Scientist: The target is bacterial 3-hydroxyanthranilate 3,4-dioxygenase: MRVINFRKKFDQFDELWSPRIIAQMNDNDFKLVRIKGEFEWHSHSDTDEVFIVLDGQLVLEMRAGAVTIGSGEMFVVSAGVEHRPVAEEECRLLLIEKQGTSNTGDQPGAGKGKVGIPA

The starting antibody Fv, numbered sequentially along its heavy (HC) and light (LC) chains, is: VH: QVQLQQSGAELARPGASVKLSCKASGYTSDNTLIQWLKQRPGQGLEWIGAIIPLYGIIKFTQKFKDKATLTADKSSTTAYMQLSSLASEDSAVYYCARVSLIPNDPYYWGQGTTLTVSS VL: QAVVTQESALTTSPGETVTLTCRSSTGAVTKGIVANWVQEKPDHLFTGLIGGTSSRYPGVPARFSGSLIGDKAALIITGAQTEDEAIYFCALTHNFVWVFGGGTKLTVL

Predicted starting complex, target first:
């Protein structure tokens, strides 16, 4: 196994909202994502989802409130909790979640769901 | 259908404490925000605070942080609010409400508990 | 503390579209501020309508929708009905602390 450098992996893509799978541990994927703007409301009934902010600021909106997560911070969205990621400026994330999880979650007919591209 | 049953009317003396309860029939409290509100006659709703058992979060409006204490009992699906150092301005109807973090659950409201503080 | 401001009263007619607004004293209702809308009918009958700014709670009629319009949160009733006559509260939420507005009395004539 090689040391994974997040900066070098991010240099390989510019696409927003397009997860890149950089490692796996047991049944979980480690995904890098560039985000900017607002995503769709979604939930994941079969997995928790870990959001680690590597650069920038993430706001996670939920039905009853929101949390702001800065660089070097993390938040775990529990399975089933509906949320919407929001970033005013480009934010770079490390996501950890069960293999095969789509970024649009359990929402049918989203049409834009992405599991991630091996990098 | 889920109902929130609040405890009955309370009559108290100034300086006393009272503990109000809010029991949910039917559903668990894991993915919910349980909140408490105050309404005086002819007034709007005043948010007191909330407890989110899933995340171990308790929040208050600043006005109430030294007045109210919030707890929840998962085994009985009951939430509690204790009001201390009662004064005449604490006479009001107090509501509990539950906001689900899961997309398929409603925002439920209790019937209210009337508290009268008189000398 | 932030103050949440709503129209005190609005009048509409059956079949009309009406928009109720919700503004924060601290500035625009931006990303990271989540709106909830609650209807109060006579005898203190409270019904949650909208959460997460735009998500309808289960069982809420499709004529109710929520969004951001400019720097405010909005509740839109498309094709108002006589049973929609009620008081409508907005709550703006940041970091799970809620601030309720004074409520809008909607009259449907």
């Amino acid at each position: 196994m090689r040391v994974i450098n997040f900066r070098k992996k991010f240099d390989q893509f510019d696409e927003l909202w397009s997860p890149r799978i950089i490692a796996q541990m047991n049944d979980n994927d480690f995904k890098l994502v560039r985000i900017k703007g607002e995503f769709e409301w979604h939930s994941h009934s079969d997995t928790d989802e870990v959001f680690i902010v590597l650069d920038g600021q993430l706001v996670l909106e939920m039905r009853a409130g929101a949390v702001t997560i800065g660089s070097g911070e993390m938040f775990v969205v529990s399975a089933g909790v509906e949320h919407r990621p929001v970033a005013e400026e480009e934010c770079r994330l490390l996501l950890i979640e069960k293999q095969g999880t789509s970024n649009t979650g359990d929402q049918p007919g989203a049409g834009k769901g992405k599991v991630g591209i091996p990098a | 259908q889920v109902q929130l049953q609040q405890s009955g009317a309370e009559l108290a003396r100034p300086g006393a404490s009272v503990k109000l309860s809010c029991k949910a029939s039917g559903y668990t409290s894991d993915n919910t925000l349980i909140q408490w509100l105050k309404q005086r006659p002819g007034q709007g709703l005043e948010w007191i605070g909330a407890i989110i058992p899933l995340y171990g979060i308790i929040k208050f409006t600043q006005k109430f942080k030294d007045k109210a204490t919030l707890t929840a009992d998962k085994s009985s699906t009951t939430a509690y609010m204790q009001l201390s150092s009662l004064a005449s301005e604490d006479s009001a109807v107090y509501y509990c409400a539950r906001v689900s973090l899961i997309p398929n659950d409603p925002y439920y409201w209790g019937q209210g508990t009337t508290l009268t503080v008189s000398s | 503390q932030a103050v949440v401001t709503q129209e005190s009263a609005l009048t509409t007619s059956p079949g009309e579209t009406v928009t109720l607004t919700c503004r924060s004293s601290t500035g625009a209702v931006t990303k990271g501020i989540v709106a909830n809308w609650v209807q109060e009918k006579p005898d203190h009958l409270f019904t949650g309508l909208i959460g997460g700014t735009s998500s309808r709670y289960p069982g809420v009629p499709a004529r109710f929708s929520g969004s951001l319009i400019g720097d405010k949160a909005a509740l839109i009733i498309t094709g108002a009905q006589t049973e929609d006559e009620a008081i409508y509260f907005c709550a703006l939420t940041h970091n799970f602390v809620w601030v309720f507005g004074g409520g809008t009395k909607l009259t449907v004539l």

Colleague: The structures and binding outcomes all come from prediction, not measurement.

Scientist: HC Leu101 packs against target Ala64 and Val81 and shares a backbone hydrogen bond with Glu82, while LC Asn36 bonds to target Arg63's backbone. Do HC leucine 101 to tyrosine and LC asparagine 36 to valine together give a firmer hold?

Colleague: No, a looser one is predicted, with no reliable pose. Tyrosine adds bulk and valine lacks the hydrogen-bonding amide, so either could be responsible.

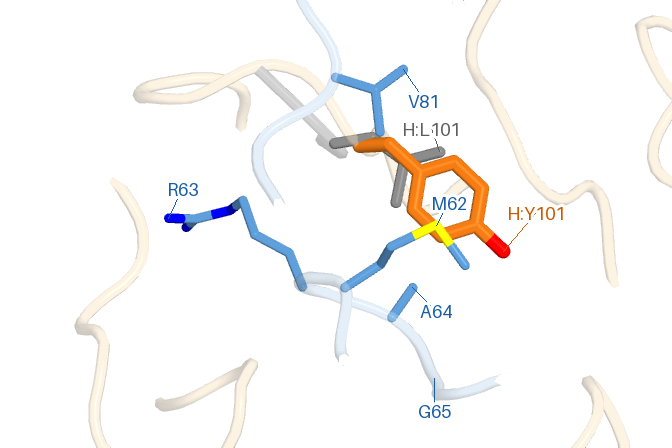
HC leucine 101 to tyrosine near target Arg63, Ala64 and Val81, with the old side chain gray, the new orange and the target blue. In every panel, a dashed line is a polar contact in that particular model; the discussion ignores those that don't recur across predictions.

Scientist: HC Ser100 grazes target Arg63, and LC Gly32's backbone bonds to target Glu61. Is pairing HC serine 100 to threonine with LC glycine 32 to serine neutral?

Colleague: No, it's predicted to be detrimental, and the pose is again uncertain. The LC loop may need glycine's flexibility, but the mutations can't be separated.

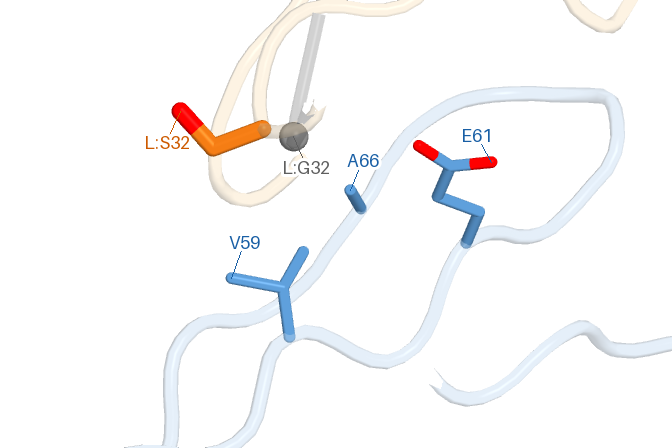
LC glycine 32 to serine near target Val59, Glu61 and Ala66.

Scientist: LC Val34 rests against target Glu61 and Gly65. Does LC valine 34 to phenylalanine weaken the interaction?

Colleague: Yes, the modelled interaction weakens, and no dependable pose emerges. The ring is probably too large for a spot so near the target's backbone.

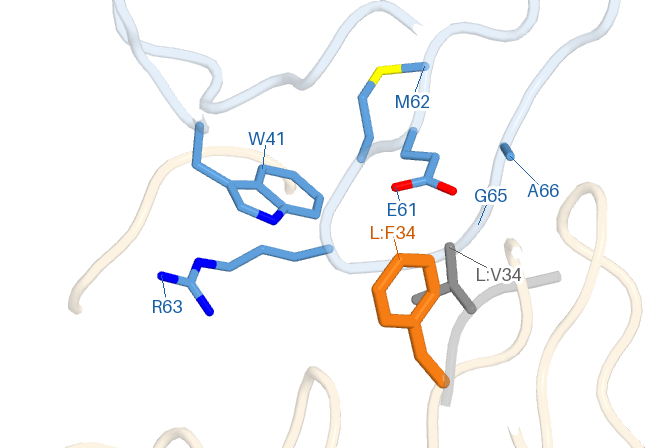
LC valine 34 to phenylalanine near target Glu61, Arg63 and Gly65.

Scientist: LC Lys31 lies against target Glu38, Val86 and Glu88. Would LC lysine 31 to isoleucine be an upgrade?

Colleague: More of a wash in the prediction. Isoleucine keeps Val86 and Glu88 and trades Glu38 for Val59. Hydrophobic contact may make up for losing a positive charge near the glutamates. Lysine stays.

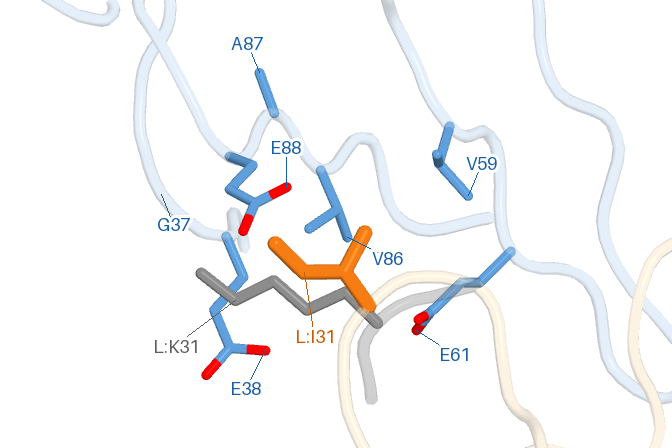
LC lysine 31 to isoleucine near target Glu38, Val59, Val86 and Glu88.

Scientist: LC Ser55 hydrogen-bonds to target Arg63. Tell me if LC serine 55 to leucine compromises binding.

Colleague: It doesn't; it strengthens predicted binding, and this design becomes the running best. Leucine packs against target Trp41, Arg63 and Glu82. Covering the tryptophan ring and the arginine's carbon chain apparently outweighs losing both serine's bond and the backbone bonds from HC Ile102, Pro103 and Asp105 to Arg63.

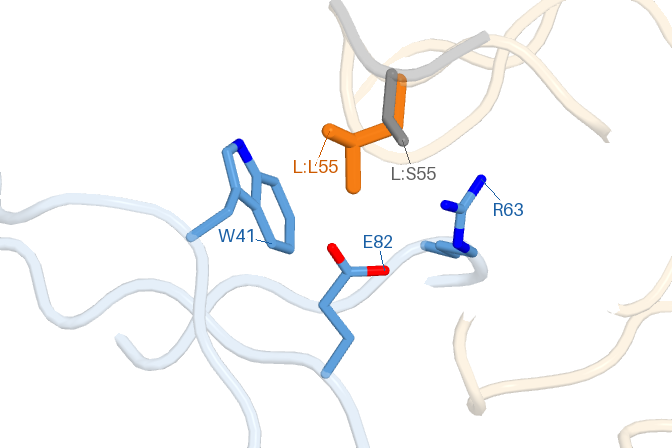
LC serine 55 to leucine near target Trp41, Arg63 and Glu82.

Scientist: HC Ser100 only brushes target Arg63. Good or bad for binding: HC serine 100 to alanine?

Colleague: Neither, as computed. Alanine makes the same faint contact, so the hydroxyl seems to contribute little. The running best keeps serine.

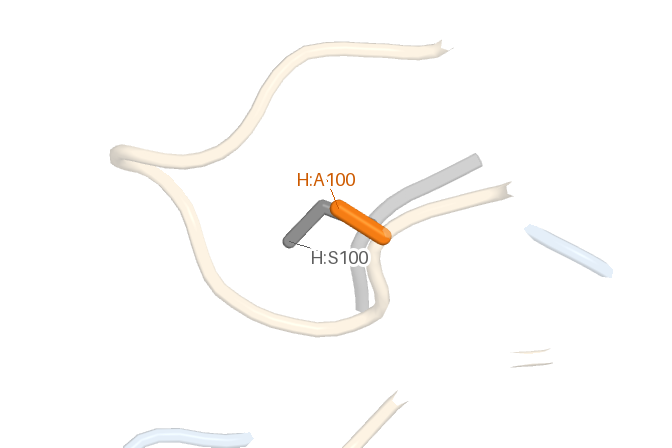
HC serine 100 to alanine, with no target residue close enough to show.

Scientist: Like HC Ser100, the framework residue LC Gly51 scarcely reaches target Arg63. I'm curious whether HC serine 100 to tryptophan plus LC glycine 51 to serine holds the target more firmly than the running best.

Colleague: No, less firmly in the model. The new serine packs against and bonds to Arg63, while tryptophan hardly touches it. But LC Asn36 loses its bond to Arg63's backbone, HC Asn31 leaves target Val81, and LC Lys31 leaves target Glu38. Either added side chain might be nudging the interface out of place.

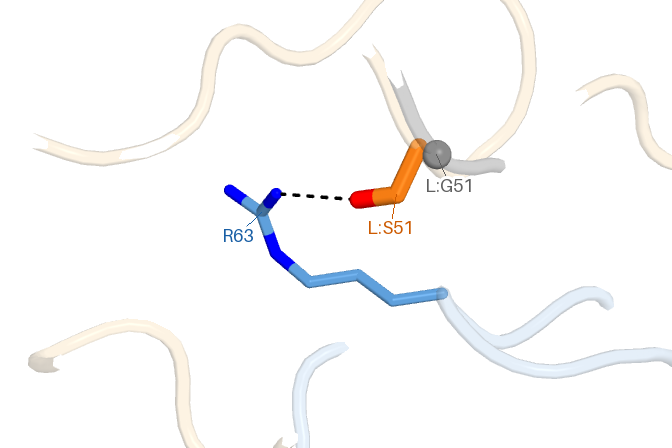
LC glycine 51 to serine near target Arg63.

Scientist: HC Asn31 bonds to target Ala79's backbone and packs against Val81. Is HC asparagine 31 to lysine a neutral change?

Colleague: No, it's predicted to be beneficial, and it joins the running best. Lysine keeps both interactions, while HC Leu101 loses touch with target Ala64. The contacts don't explain the gain, though a longer, charged side chain might reach the backbone more comfortably.

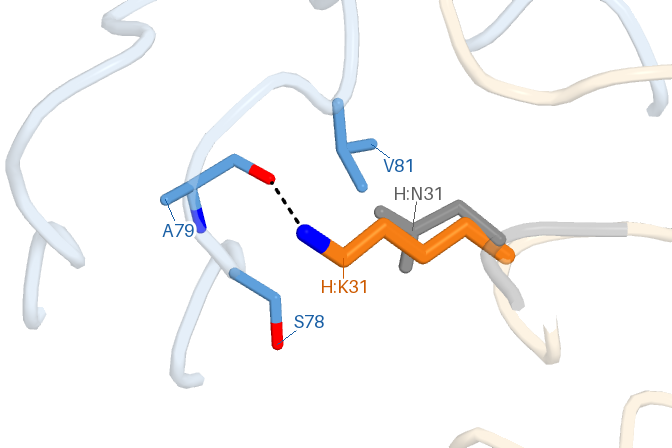
HC asparagine 31 to lysine near target Ser78, Ala79 and Val81.

Scientist: HC Leu101 still packs against target Val81 and pairs its backbone with Glu82's. Does HC leucine 101 to isoleucine weaken the interaction?

Colleague: Yes, the computed interaction weakens. Isoleucine preserves both contacts, but HC Lys31 comes away from Val81. Branching nearer the backbone may disturb how the two HC residues share that valine. Along with the tyrosine design, this suggests that leucine's shape matters.

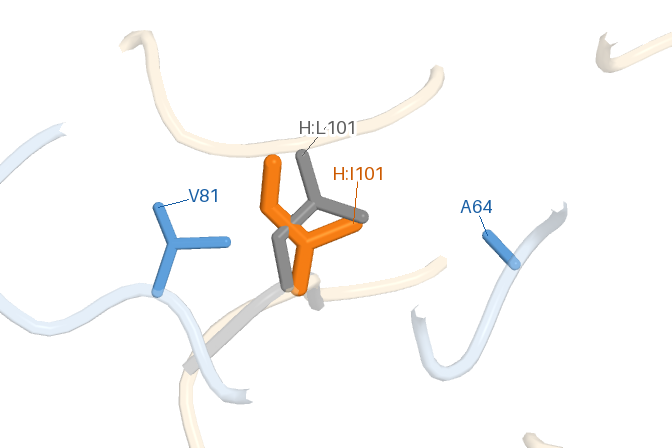
HC leucine 101 to isoleucine near target Ala64 and Val81.

Scientist: LC Gly52 forms a backbone-to-backbone hydrogen bond with target Arg63. Suppose someone swapped in LC glycine 52 to asparagine. Would that be an upgrade?

Colleague: No, a large predicted downgrade. Asparagine packs against target Trp41 and Arg63 and bonds to Arg63's backbone, and HC Ile102 gains target Val81. However, glycine's backbone pairing goes, along with LC Asn36's bond to Arg63, LC Val34's contact with target Gly65 and LC Leu55's with Trp41. A side chain here probably wedges the surfaces apart.

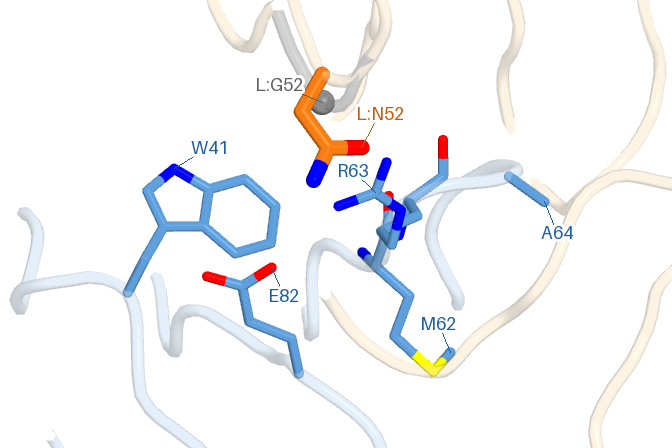
LC glycine 52 to asparagine near target Trp41, Arg63 and Glu82.

Scientist: LC Tyr57 now only skims target Arg63. Does LC tyrosine 57 to leucine compromise binding?

Colleague: No, predicted binding is intact. Leucine packs against Arg63, and the backbones of HC Ser100, Ile102 and Asp105 gain bonds to it. These bring no clear benefit, so tyrosine stays.

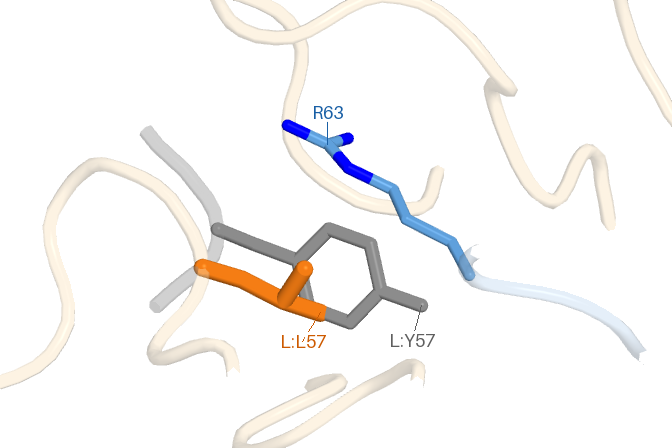
LC tyrosine 57 to leucine near target Arg63.

Scientist: LC Val34 still sits against target Glu61 and Gly65. Good or bad: LC valine 34 to asparagine?

Colleague: Bad, by the prediction. Asparagine only grazes target Glu61, Met62, Gly65 and Ala66. HC Val99 gains target Arg63, but LC Gly52 loses its backbone bond there, LC Leu55 leaves target Glu82, and HC Lys31 leaves target Val81. With phenylalanine also faring worse, the site seems to need something both compact and nonpolar.

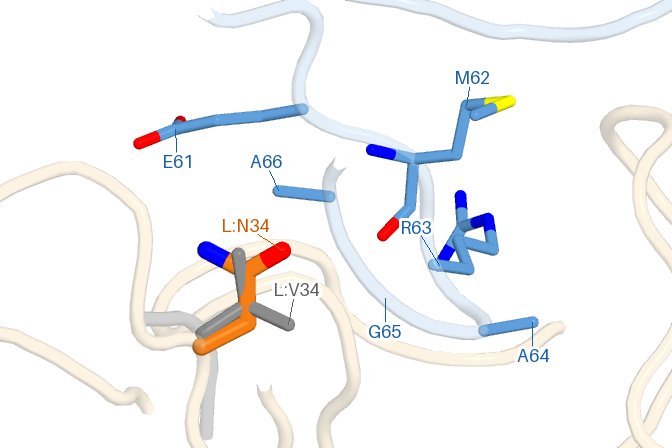
LC valine 34 to asparagine near target Glu61, Met62, Gly65 and Ala66.

Scientist: HC Ile102 packs against target Gly80, and LC Asn95 is in slight contact with target Ala66. Do HC isoleucine 102 to valine and LC asparagine 95 to glutamate leave the target bound more firmly?

Colleague: Yes, more firmly as modelled, and both enter the running best. Valine keeps Gly80, glutamate brushes target Ala66 and Thr68, and LC Leu55 loses target Glu82. These small shifts don't account for the gain, and neither mutation can be credited alone.

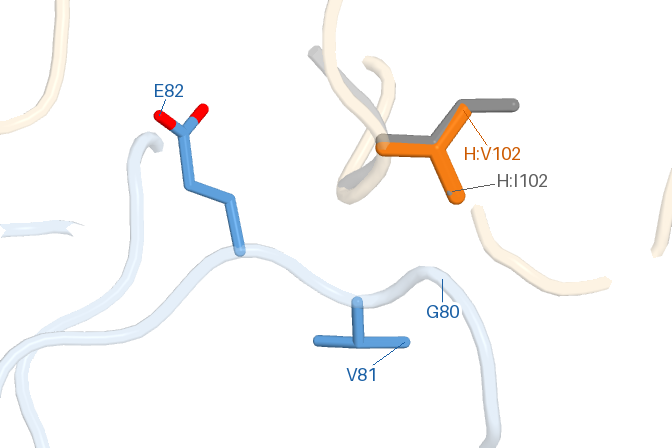
HC isoleucine 102 to valine near target Gly80, Val81 and Glu82.

Scientist: HC Thr28 has no consistent target contact, and LC Tyr57 hardly meets target Arg63. Is HC threonine 28 to valine with LC tyrosine 57 to phenylalanine neutral?

Colleague: Yes, it's predicted to be neutral, and neither is kept. Both new residues remain peripheral. LC Glu95 gains a hydrogen bond to target Thr68 while LC Lys31 loses a salt bridge to target Glu38, which may cancel out.

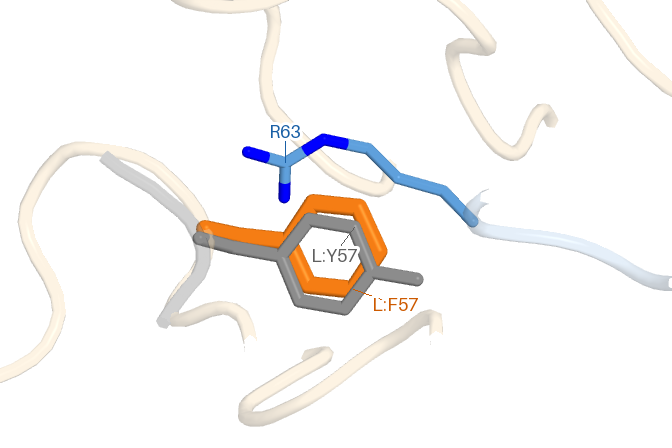
LC tyrosine 57 to phenylalanine near target Arg63.

Scientist: LC Gly52 retains its backbone bond with target Arg63. Does LC glycine 52 to methionine weaken the interaction?

Colleague: Yes, the predicted interaction is far weaker. Methionine packs against target Trp41, Arg63 and Glu82, HC Val102's backbone bonds to Arg63, and LC Glu95 bonds to target Thr68. Yet the backbone pairing at LC position 52 disappears, LC Asn36 loses its Arg63 bond, LC Val34 leaves target Glu61, and LC Leu55 leaves Trp41. Polar and nonpolar side chains cause similar damage, which points to a lack of room.

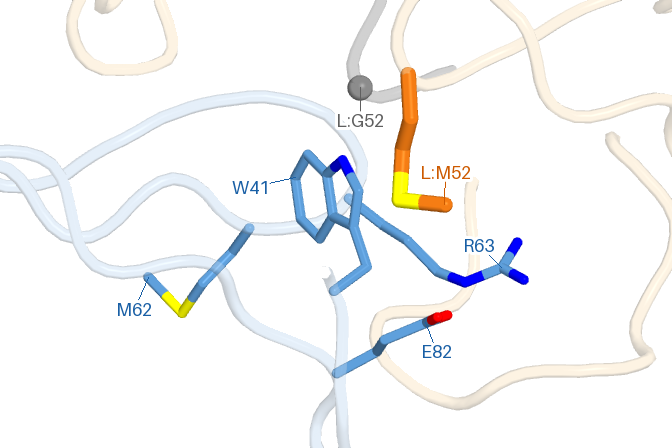
LC glycine 52 to methionine near target Trp41, Arg63 and Glu82.

Scientist: Given LC Tyr57's marginal contact with target Arg63, would LC tyrosine 57 to phenylalanine alone be an upgrade?

Colleague: No, the prediction is a wash, so tyrosine remains. Phenylalanine touches Arg63 just as lightly. Since leucine was also tolerated, neither hydroxyl nor ring looks necessary.

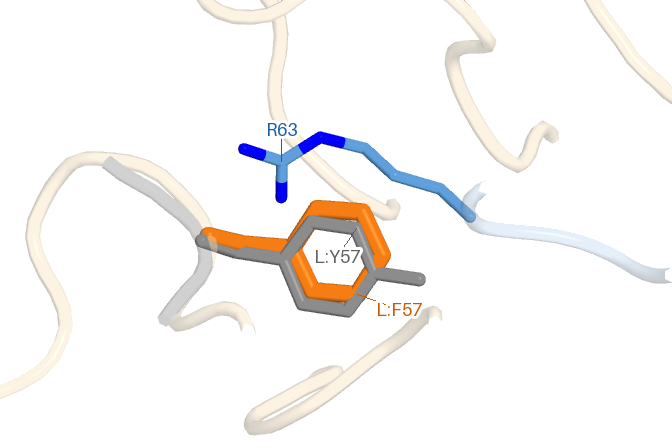
LC tyrosine 57 to phenylalanine beside target Arg63.

Scientist: HC Tyr55 packs against target Phe75 and bonds to the backbone at Val76 and Ser78. Tell me if HC tyrosine 55 to phenylalanine compromises binding.

Colleague: No, computed binding holds steady, and the running best is unchanged. Phenylalanine gives up those bonds but keeps Phe75 and adds target Met62, so hydrophobic packing may compensate.

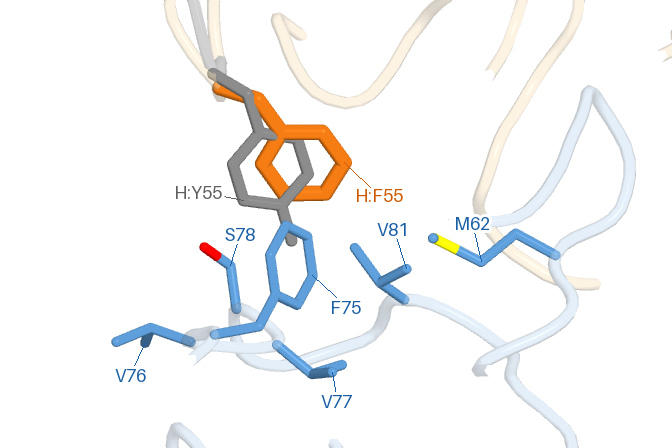
HC tyrosine 55 to phenylalanine near target Met62, Phe75, Val76 and Ser78.

Scientist: Which design comes out best overall?

Colleague: The one carrying LC serine 55 to leucine, HC asparagine 31 to lysine, HC isoleucine 102 to valine and LC asparagine 95 to glutamate. Its predicted binding is far better than the start's, though confidence in the interface is only moderate.

Its sequence is: VH: QVQLQQSGAELARPGASVKLSCKASGYTSDKTLIQWLKQRPGQGLEWIGAIIPLYGIIKFTQKFKDKATLTADKSSTTAYMQLSSLASEDSAVYYCARVSLVPNDPYYWGQGTTLTVSS VL: QAVVTQESALTTSPGETVTLTCRSSTGAVTKGIVANWVQEKPDHLFTGLIGGTSLRYPGVPARFSGSLIGDKAALIITGAQTEDEAIYFCALTHEFVWVFGGGTKLTVL

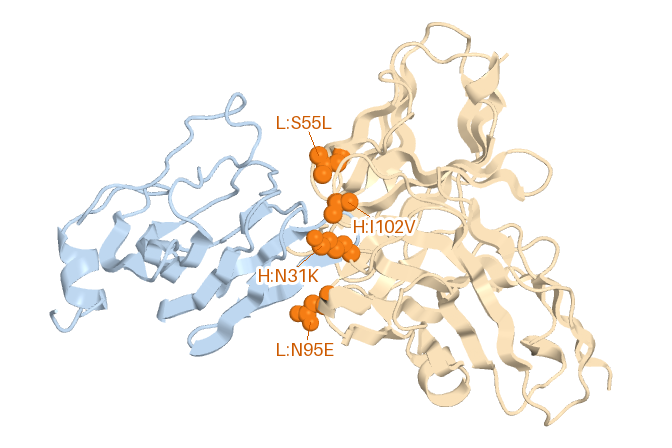
The final complex, with the target pale blue, the binder pale orange and the changed side chains as orange spheres.

Scientist: What does this target want from a binder?

Colleague: The predictions favor a close fit around the target's Arg63–Ala64–Gly65 turn. LC Gly52 and Asn36 bond to Arg63's backbone, LC Trp98 bonds to Ala64's, LC Phe96 spreads along the stretch, and HC Leu33 and Val99 cover Ala64. They favor glycine at LC 52, a compact nonpolar residue at LC 34, and leucine at LC 55 against target Trp41 and Arg63.

Around the target's Ala79–Glu82 loop, they favor lysine at HC 31 and leucine at HC 101, with HC Val102 and LC Glu95 supported only as a pair. Either tyrosine or phenylalanine at HC 55 suits target Phe75. LC 31 and 57 allow some variation, and HC 100 accepts serine or alanine.

They argue against adding a side chain at LC 52, bulk or polarity at LC 34, or reshaping HC Leu101. Above all, they disfavor new contacts gained at the cost of the hydrogen bonds to target Arg63's backbone.